A binder for this site on a bacterial SCO family protein has to cover a patch of nonpolar helical surface while accommodating the charged side chains around it and the polar groups of an adjoining loop. The problem is to exclude water from the first without leaving the others short of partners.

Target sequence: MQNKLTQSAAKLLLAVAVLAGCQSRDSSFKGTELPEMEFKDFTLTDQNGQRFTLGEQEGKVTLMFFGFTYCPDVCPLTLSTWKKVRESLTEDEAQKVEFVYITVDPERDTPEKLKAHLAVFHPDFIGLTGTQEELQPVYAGYGVYREKDQISDSATGYLVNHTASIYLLDRNGIWKLKHSNDARPEDIVHDIRLLLKY

Starting binder, an 82-residue minibinder: KISDYIDELDEKGYDEEFRKLVIFQIFLNYLFDDPESEAFEKFGLEFDEEDKGFKKIINDPEVGKEFMEENIDKIEEFLREQ

This is the structural model for those sequences.
Amino acid sequence: MQNKLTQSAAKLLLAVAVLAGCQSRDSSFKGTELPEMEFKDFTLTDQNGQRFTLGEQEGKVTLMFFGFTYCPDVCPLTLSTWKKVRESLTEDEAQKVEFVYITVDPERDTPEKLKAHLAVFHPDFIGLTGTQEELQPVYAGYGVYREKDQISDSATGYLVNHTASIYLLDRNGIWKLKHSNDARPEDIVHDIRLLLKY
Amino acid sequence: KISDYIDELDEKGYDEEFRKLVIFQIFLNYLFDDPESEAFEKFGLEFDEEDKGFKKIINDPEVGKEFMEENIDKIEEFLREQ
Repeated sequence: MQNKLTQSAAKLLLAVAVLAGCQSRDSSFKGTELPEMEFKDFTLTDQNGQRFTLGEQEGKVTLMFFGFTYCPDVCPLTLSTWKKVRESLTEDEAQKVEFVYITVDPERDTPEKLKAHLAVFHPDFIGLTGTQEELQPVYAGYGVYREKDQISDSATGYLVNHTASIYLLDRNGIWKLKHSNDARPEDIVHDIRLLLKY
Repeated sequence: KISDYIDELDEKGYDEEFRKLVIFQIFLNYLFDDPESEAFEKFGLEFDEEDKGFKKIINDPEVGKEFMEENIDKIEEFLREQ
């Protein structure tokens, strides 16, 4: 305790405020805070055919979304929001932020197809795919629901029902926050900047 | 059916920039699904051509954006006929 705090109830209240302050600083986030999560590494294949390992992205804030190239509008809306977020960052900030889109439909989403899909919105976006064995632990680790929905009159042949949240990982790669897919870009930028401070 | 999808997109009232991006995304999916499509000839694309064809559009963001902006009305017309 500080010297002023070794006296009376005010010093006790300050000690309590310091502990609560540390916790309450995180309460200024606009997104939904998660309980303390463990680091959950993974390695997948990016849109350029290169290996992407989350643990090698140390020091960067990561936005994650689970989607697919045939998604009707939730995924394009999310990517449009990401475009606005990316454009709101300074270049110095952007070097410390990654936008990571992980397919829930690896059977149709090749690296090249993901690259084409994401580049429509911004060239800096990273698309990840992999084998079922590589992807299933990632889905389980981040609580991702997915289920094929066969649509007889669909041009795409089938859709995939899936979780539509935007995940924010802190600079240690730990899942800290989530936003709904319709979150305002400003709220996401706000949370990115907070995560970059820590 | 693609025409129905575009109509549903229009019913939601998205701005023009977003609309173009979605239509172009549908077009890219169409081309990936059928590398032998007559669309490649119609739009002056070659699937295997790295420097001036489809591969250039998907690998170079500025080329892809310019192609989209120059061809979006023709792309939509084509897609609505599919």

All structures and outcomes described here are computational predictions, not experimental measurements. Each round makes substitutions in the reference, the best binder so far, and is compared with it.

Round 1 combines Lys12→Arg, Tyr14→Glu, Leu21→Phe and Leu28→Ile, and the modelled interface deteriorates sharply. In the reference, Lys12 pairs with target Asp73, while the other three residues rest on target Leu77, Val120, Phe121 and Ala116. The variant cannot be placed reliably on the target, and no single substitution can be blamed.

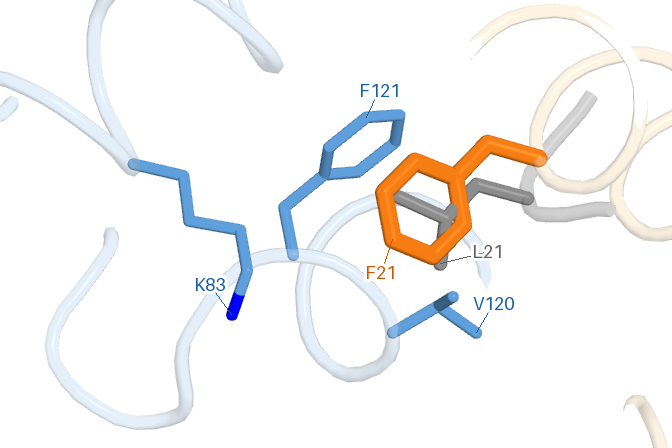
Leu21→Phe beside target Lys83, Val120 and Phe121, with the old side chain gray, the new one orange and target residues blue. Here and below, any dashes link polar atoms that lie close in one sampled model; only those that persist from model to model count as bonds in the text.

With Lys12→Asp, Asn29→Asp and Asp33→Gln, round 2 comes out far behind in the prediction. No dependable binding geometry emerges. The substitutions reverse the charge facing target Asp73, remove the charge paired with target Lys113, and replace the amide that bonds to the backbone of target Thr69. Any of these could contribute.

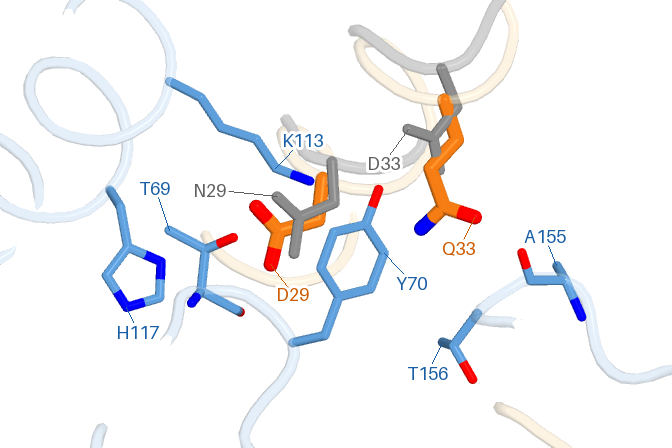
Asn29→Asp and Asp33→Gln near target Thr69, Tyr70, Lys113 and His117.

Round 3 makes Phe18→Lys alone, and the variant is predicted to bind much worse. The phenylalanine covers target Pro76, Leu77 and Ser80, whereas the lysine variant finds no convincing placement. A charged group is probably a poor cover for this largely nonpolar patch.

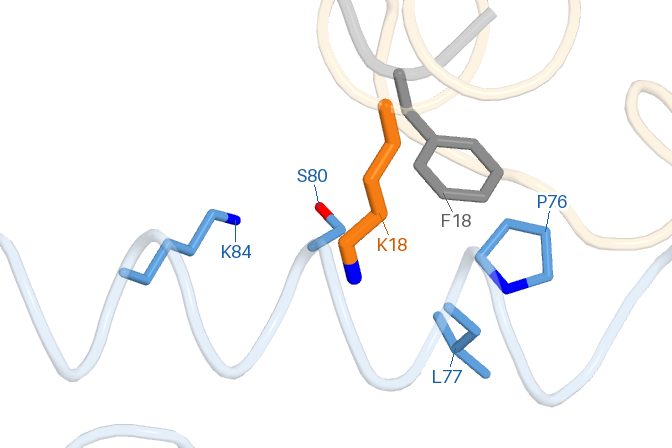
Phe18→Lys with target Pro76, Leu77, Ser80 and Lys84.

Asn29→Asp on its own, in round 4, causes a large deterioration in the modelled interface. The asparagine hydrogen-bonds to the backbone of target Thr69 and lies against Tyr70. The aspartate instead meets target Lys113 and bonds to His117. Elsewhere, binder Val22 and Leu28 lose their packing and Lys55 its salt bridge, suggesting that the new charge unsettles the wider fit.

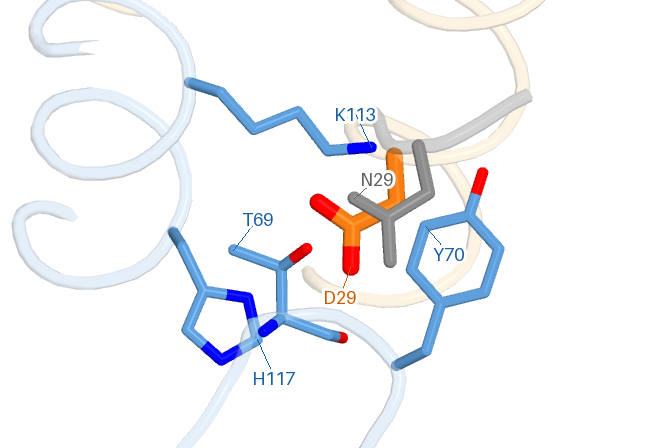
Asn29→Asp among target Thr69, Tyr70, Lys113 and His117.

Round 5 introduces Tyr5→Phe, Lys12→Glu and Phe32→Leu, and comes out behind in the prediction. Phe5 still touches target Pro72 but lacks the hydroxyl that bonded to its backbone. Glu12 gives up the salt bridge to target Asp73, and Leu32 keeps target Glu112 and Lys113 but no longer reaches Ala116. These losses cannot be weighed separately.

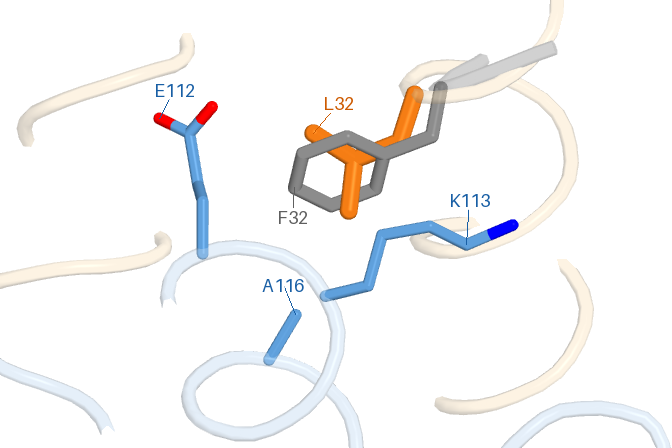
Phe32→Leu against target Glu112, Lys113 and Ala116.

The round 6 variant, carrying Leu21→Asp, Phe32→Trp and Pro61→Leu, is predicted to bind far worse. Its position on the target is uncertain. A carboxylate in place of the leucine on target Val120 and Phe121 is a plausible liability, but the larger ring at 32 and the loss of the proline against target Pro123 may also matter.

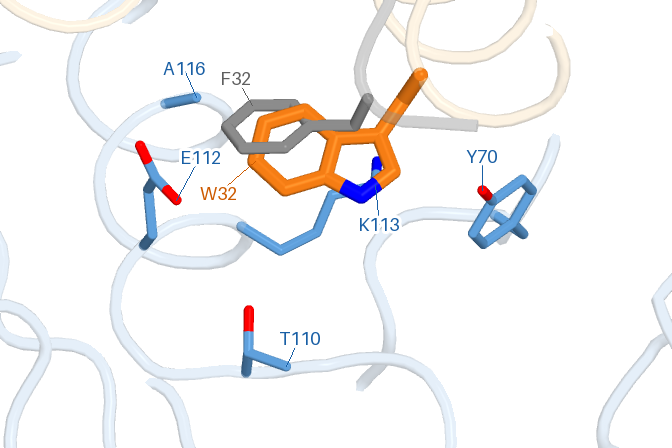
Phe32→Trp near target Tyr70, Glu112, Lys113 and Ala116.

In round 7, Leu21→His makes the modelled interface deteriorate markedly. Histidine touches target Val120 and Phe121 just as leucine does, so the contacts alone do not explain the result. A likely cost is the burial of polar ring nitrogens against hydrocarbon side chains.

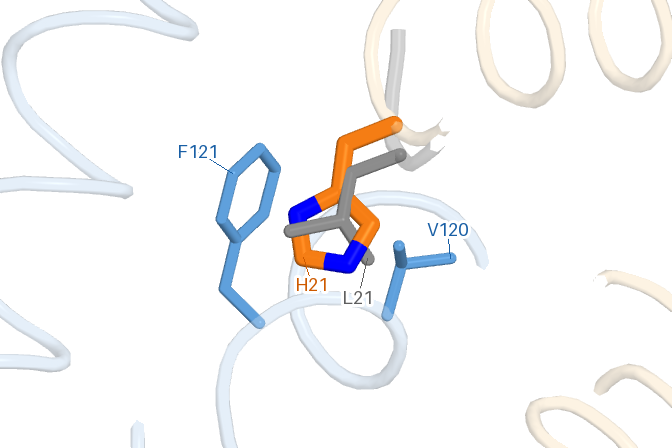
Leu21→His against target Val120 and Phe121.

Round 8 brings together Tyr5→Arg, Phe18→Leu and Lys42→Glu, and the modelled interface improves. Leu18 keeps target Ser80 but trades Pro76 and Leu77 for Phe121, while binder Lys12 now packs against target Asp73. Arg5 only grazes target Pro72, and position 42 stays clear of the target. Repacking at 18 may help, though it is not isolated. All three substitutions enter the reference.

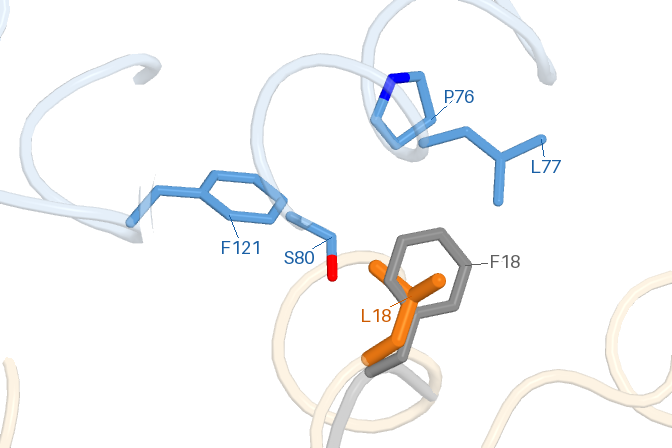
Phe18→Leu with target Pro76, Leu77, Ser80 and Phe121.

Leu21→Ile, Leu28→Phe and Phe32→Leu leave round 9 far behind in the prediction. Ile21 retains the leucine's partners, and Phe28 adds target Val120 to its contact with Ala116. However, Leu32 again falls short of Ala116, and binder Lys55 and Ile58 stop packing on target Glu112. Preserving nonpolar character appears insufficient when side-chain shapes change.

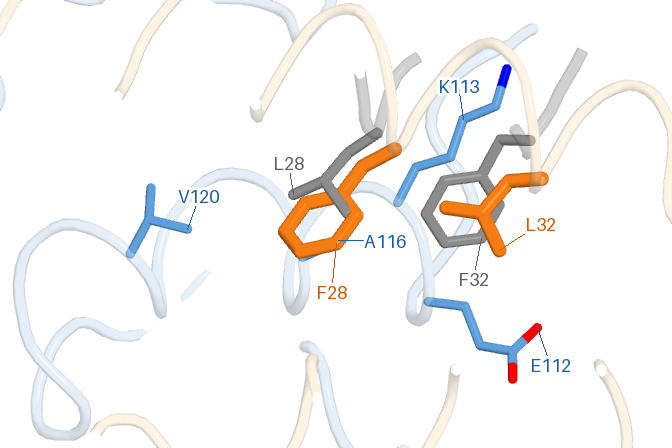
Phe32→Leu and Leu28→Phe facing target Glu112, Lys113, Ala116 and Val120.

Round 10 tests Leu18→Lys, which is predicted to bind much worse. The lysine lies along target Leu77 and Ser80, abandons Phe121, and brings its positive charge close to target Lys84. Repulsion and poorer nonpolar cover would account for both this result and round 3.

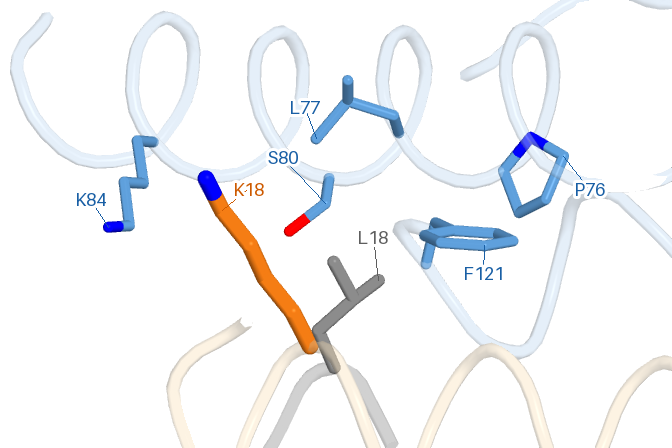
Leu18→Lys near target Leu77, Ser80, Lys84 and Phe121.

After Asp33→Gln in round 11, the modelled interface deteriorates substantially. Glutamine preserves the hydrogen bond and packing with target Tyr70 and even adds a bond to the backbone of target Ala155. Farther away, binder Tyr14 loses target Leu77 and binder Leu18 loses target Phe121. The missing negative charge may matter, since Asp33 pairs with target Lys113 in the starting model.

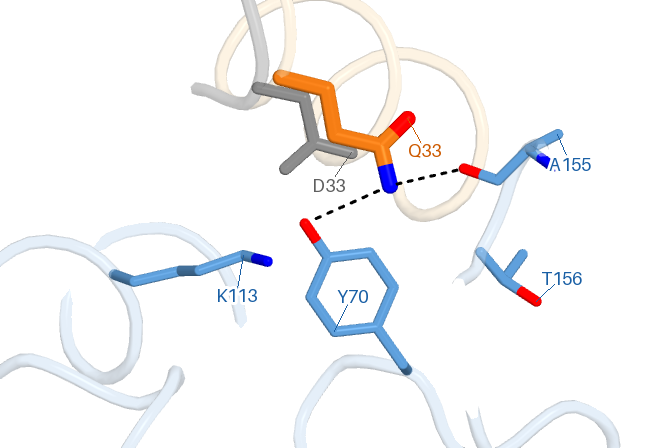
Asp33→Gln with target Tyr70, Lys113, Ala155 and Thr156.

Round 12 makes Gln25→Trp and comes out ahead in the prediction. Glutamine hydrogen-bonds to the side chain and backbone of target His117 and touches Val120 and Phe121. Tryptophan reaches toward the target loop, bonding to the backbone at Thr69 and Cys71 and packing against Thr69, Cys75, Pro76, Leu79, His117 and Phe121. The indole probably succeeds by filling this recess while still offering a hydrogen-bond donor. Trp25 joins the reference.

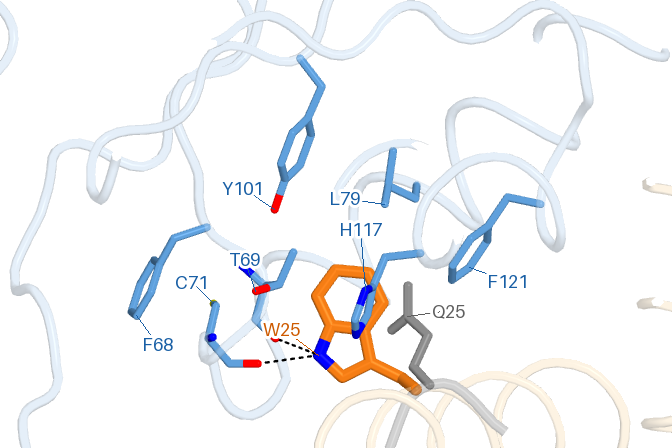
Gln25→Trp among target Thr69, Cys71, Leu79, His117 and Phe121.

Round 13 applies Leu21→Met, Trp25→Gln, Phe47→Lys and Gly64→Ser, and the variant is predicted to bind better. Methionine keeps target Val120 and Phe121 and extends to Lys83. Gln25 recovers its bonds to target His117, and binder Leu18 returns to target Ser80 and Phe121. Positions 47 and 64 make no lasting target contact. Because this step undoes a favorable substitution, the gain presumably involves the other three, though their shares are unknown. All four are carried forward.

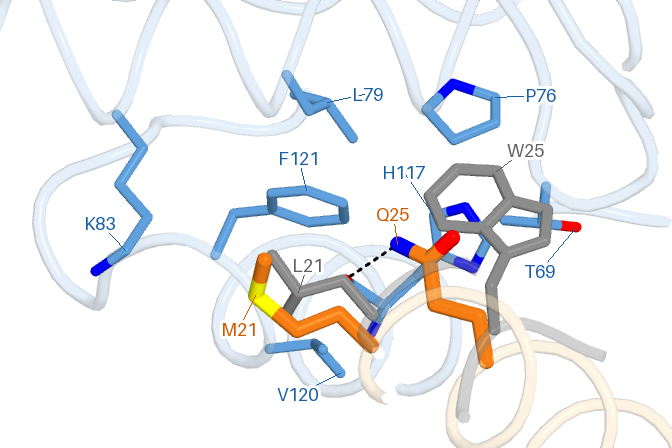
Trp25→Gln and Leu21→Met with target Lys83, His117, Val120 and Phe121.

With Lys12→Val, Leu18→Phe, Met21→Val and Gln25→Arg in round 14, the modelled interface deteriorates greatly. Val12 cannot form the salt bridge to target Asp73, Phe18 shifts from target Phe121 to Pro76 and Leu77, and the short Val21 misses target Lys83. Arg25 bonds to the side chain of target His117 but not its backbone. The damage may be spread across these sites.

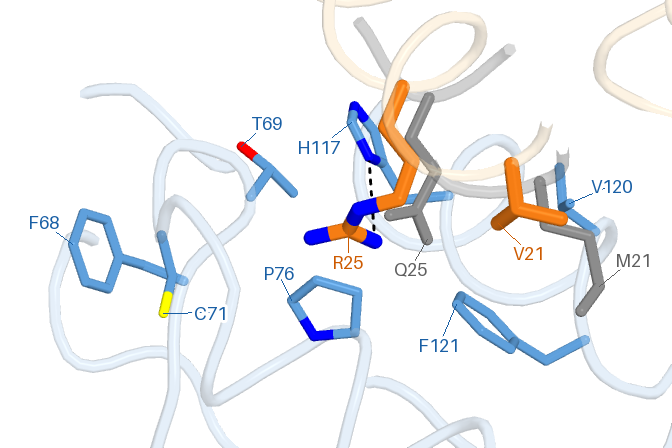
Gln25→Arg and Met21→Val near target Pro76, His117, Val120 and Phe121.

Round 15 combines Arg5→Ile, Leu28→Met, Phe32→Leu and Lys55→Gln, and comes out far behind in the prediction. In the current reference Arg5 bonds to the backbone of target Pro72, which an isoleucine side chain cannot do. Met28 keeps target Ala116, but Leu32 loses it once more. Gln55 reduces the salt bridge with target Glu112 to a hydrogen bond, so several anchors are affected together.

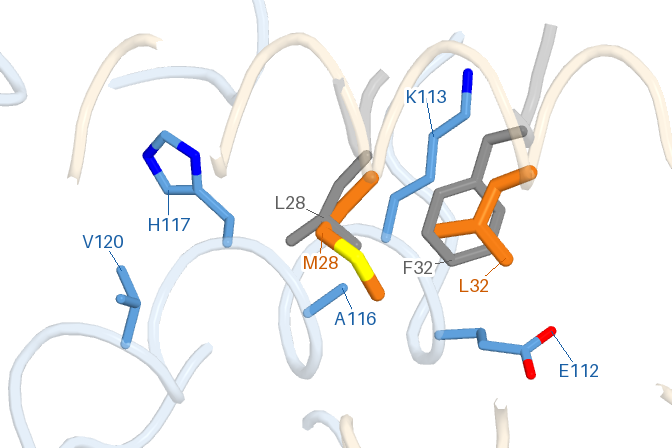
Phe32→Leu and Leu28→Met beside target Glu112, Lys113 and Ala116.

Arg5→Lys, Glu17→Met and Met21→Phe give, in round 16, a variant predicted to bind far worse. Lys5 loses target Pro72 despite keeping the charge, and Met17 loses a marginal contact with target Lys83. Phe21 has the same partners as methionine, but neighboring Leu18 moves off target Ser80 and Phe121. Crowding by the rigid ring is one possible cause.

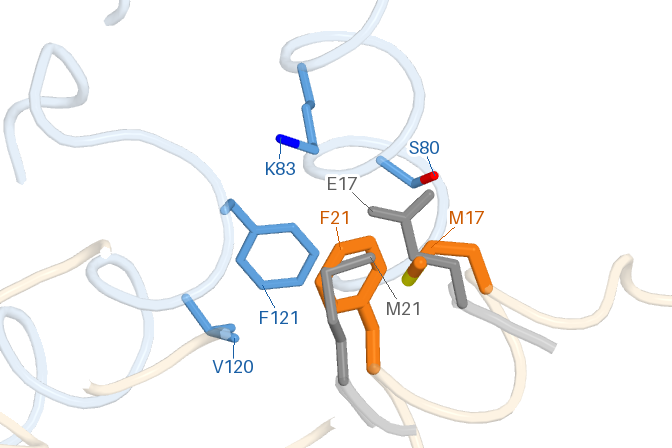
Met21→Phe and Glu17→Met with target Ser80, Lys83, Val120 and Phe121.

Round 17 makes Asn29→Leu, and the modelled interface is essentially unchanged. Leucine gives up the hydrogen bond to the backbone of target Thr69 and packs against Thr69, Tyr70 and Lys113, which apparently compensates. The bond thus seems dispensable, pointing to charge as the difficulty with aspartate in round 4. The reference keeps Asn29.

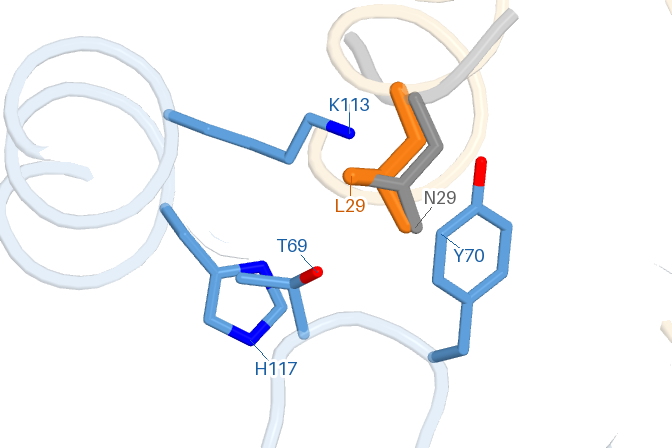
Asn29→Leu among target Thr69, Tyr70, Lys113 and His117.

In round 18, Tyr14→Trp, Leu18→Thr and Gln25→Asn come out far behind in the prediction. Trp14 packs on target Asp73 and Leu77 but loses the hydrogen bond to Asp73. Thr18 bonds to target Ser80 and Asn25 to target His117, yet neither reaches Phe121, and Asn25 also misses Val120. New salt bridges to target Lys83 and Lys84 do not appear to offset the lost packing.

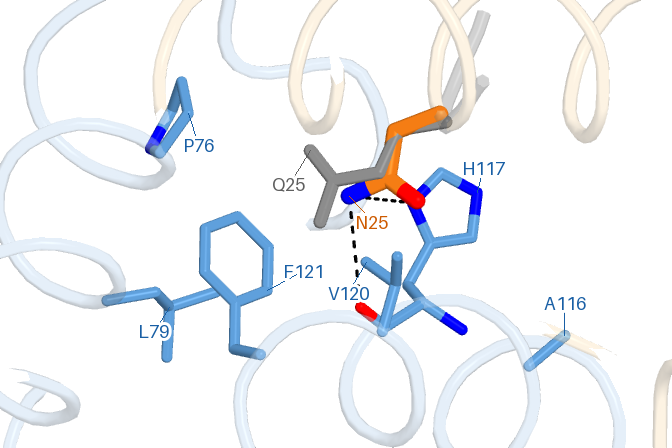
Gln25→Asn near target His117, Val120 and Phe121.

The best design overall is that of round 13, which differs from the start by Tyr5→Arg, Phe18→Leu, Leu21→Met, Lys42→Glu, Phe47→Lys and Gly64→Ser. It is predicted to bind far better than the starting binder, with a confidently modelled interface.

Final binder sequence: KISDRIDELDEKGYDEELRKMVIFQIFLNYLFDDPESEAFEEFGLEKDEEDKGFKKIINDPEVSKEFMEENIDKIEEFLREQ

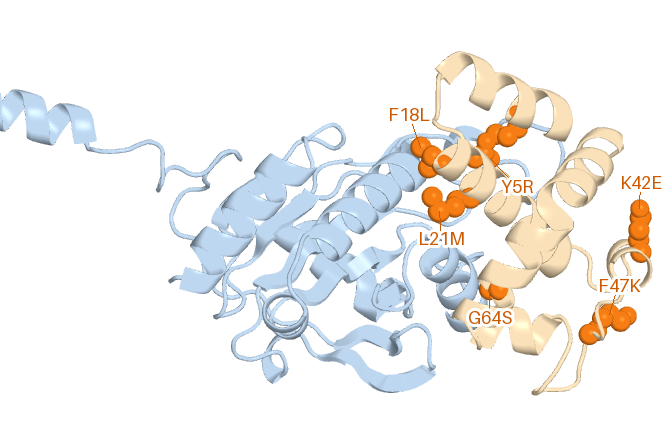
The whole final complex, with the target pale blue, the binder pale orange and the side chains that differ from the start as orange spheres.

The predictions favor a binder whose second helix carries the interface, with nonpolar side chains at 18 and 21 covering target Phe121 and its neighbors. Leucine and methionine fill these roles in the best design. Position 25 suits a side chain that both packs and hydrogen-bonds, either glutamine at target His117 or tryptophan reaching the target loop. Position 29 accepts a neutral residue, asparagine or leucine, and position 33 favors aspartate beside target Tyr70 and Lys113.

The best model also retains binder Leu28 and Phe32 over target Ala116, Arg5 at target Pro72, Lys12 and Tyr14 at target Asp73, and Lys55 at target Glu112, although these positions are varied only in combinations. The clearest choices to avoid, each predicted to be costly on its own, are lysine at 18, histidine at 21, aspartate at 29 and glutamine at 33.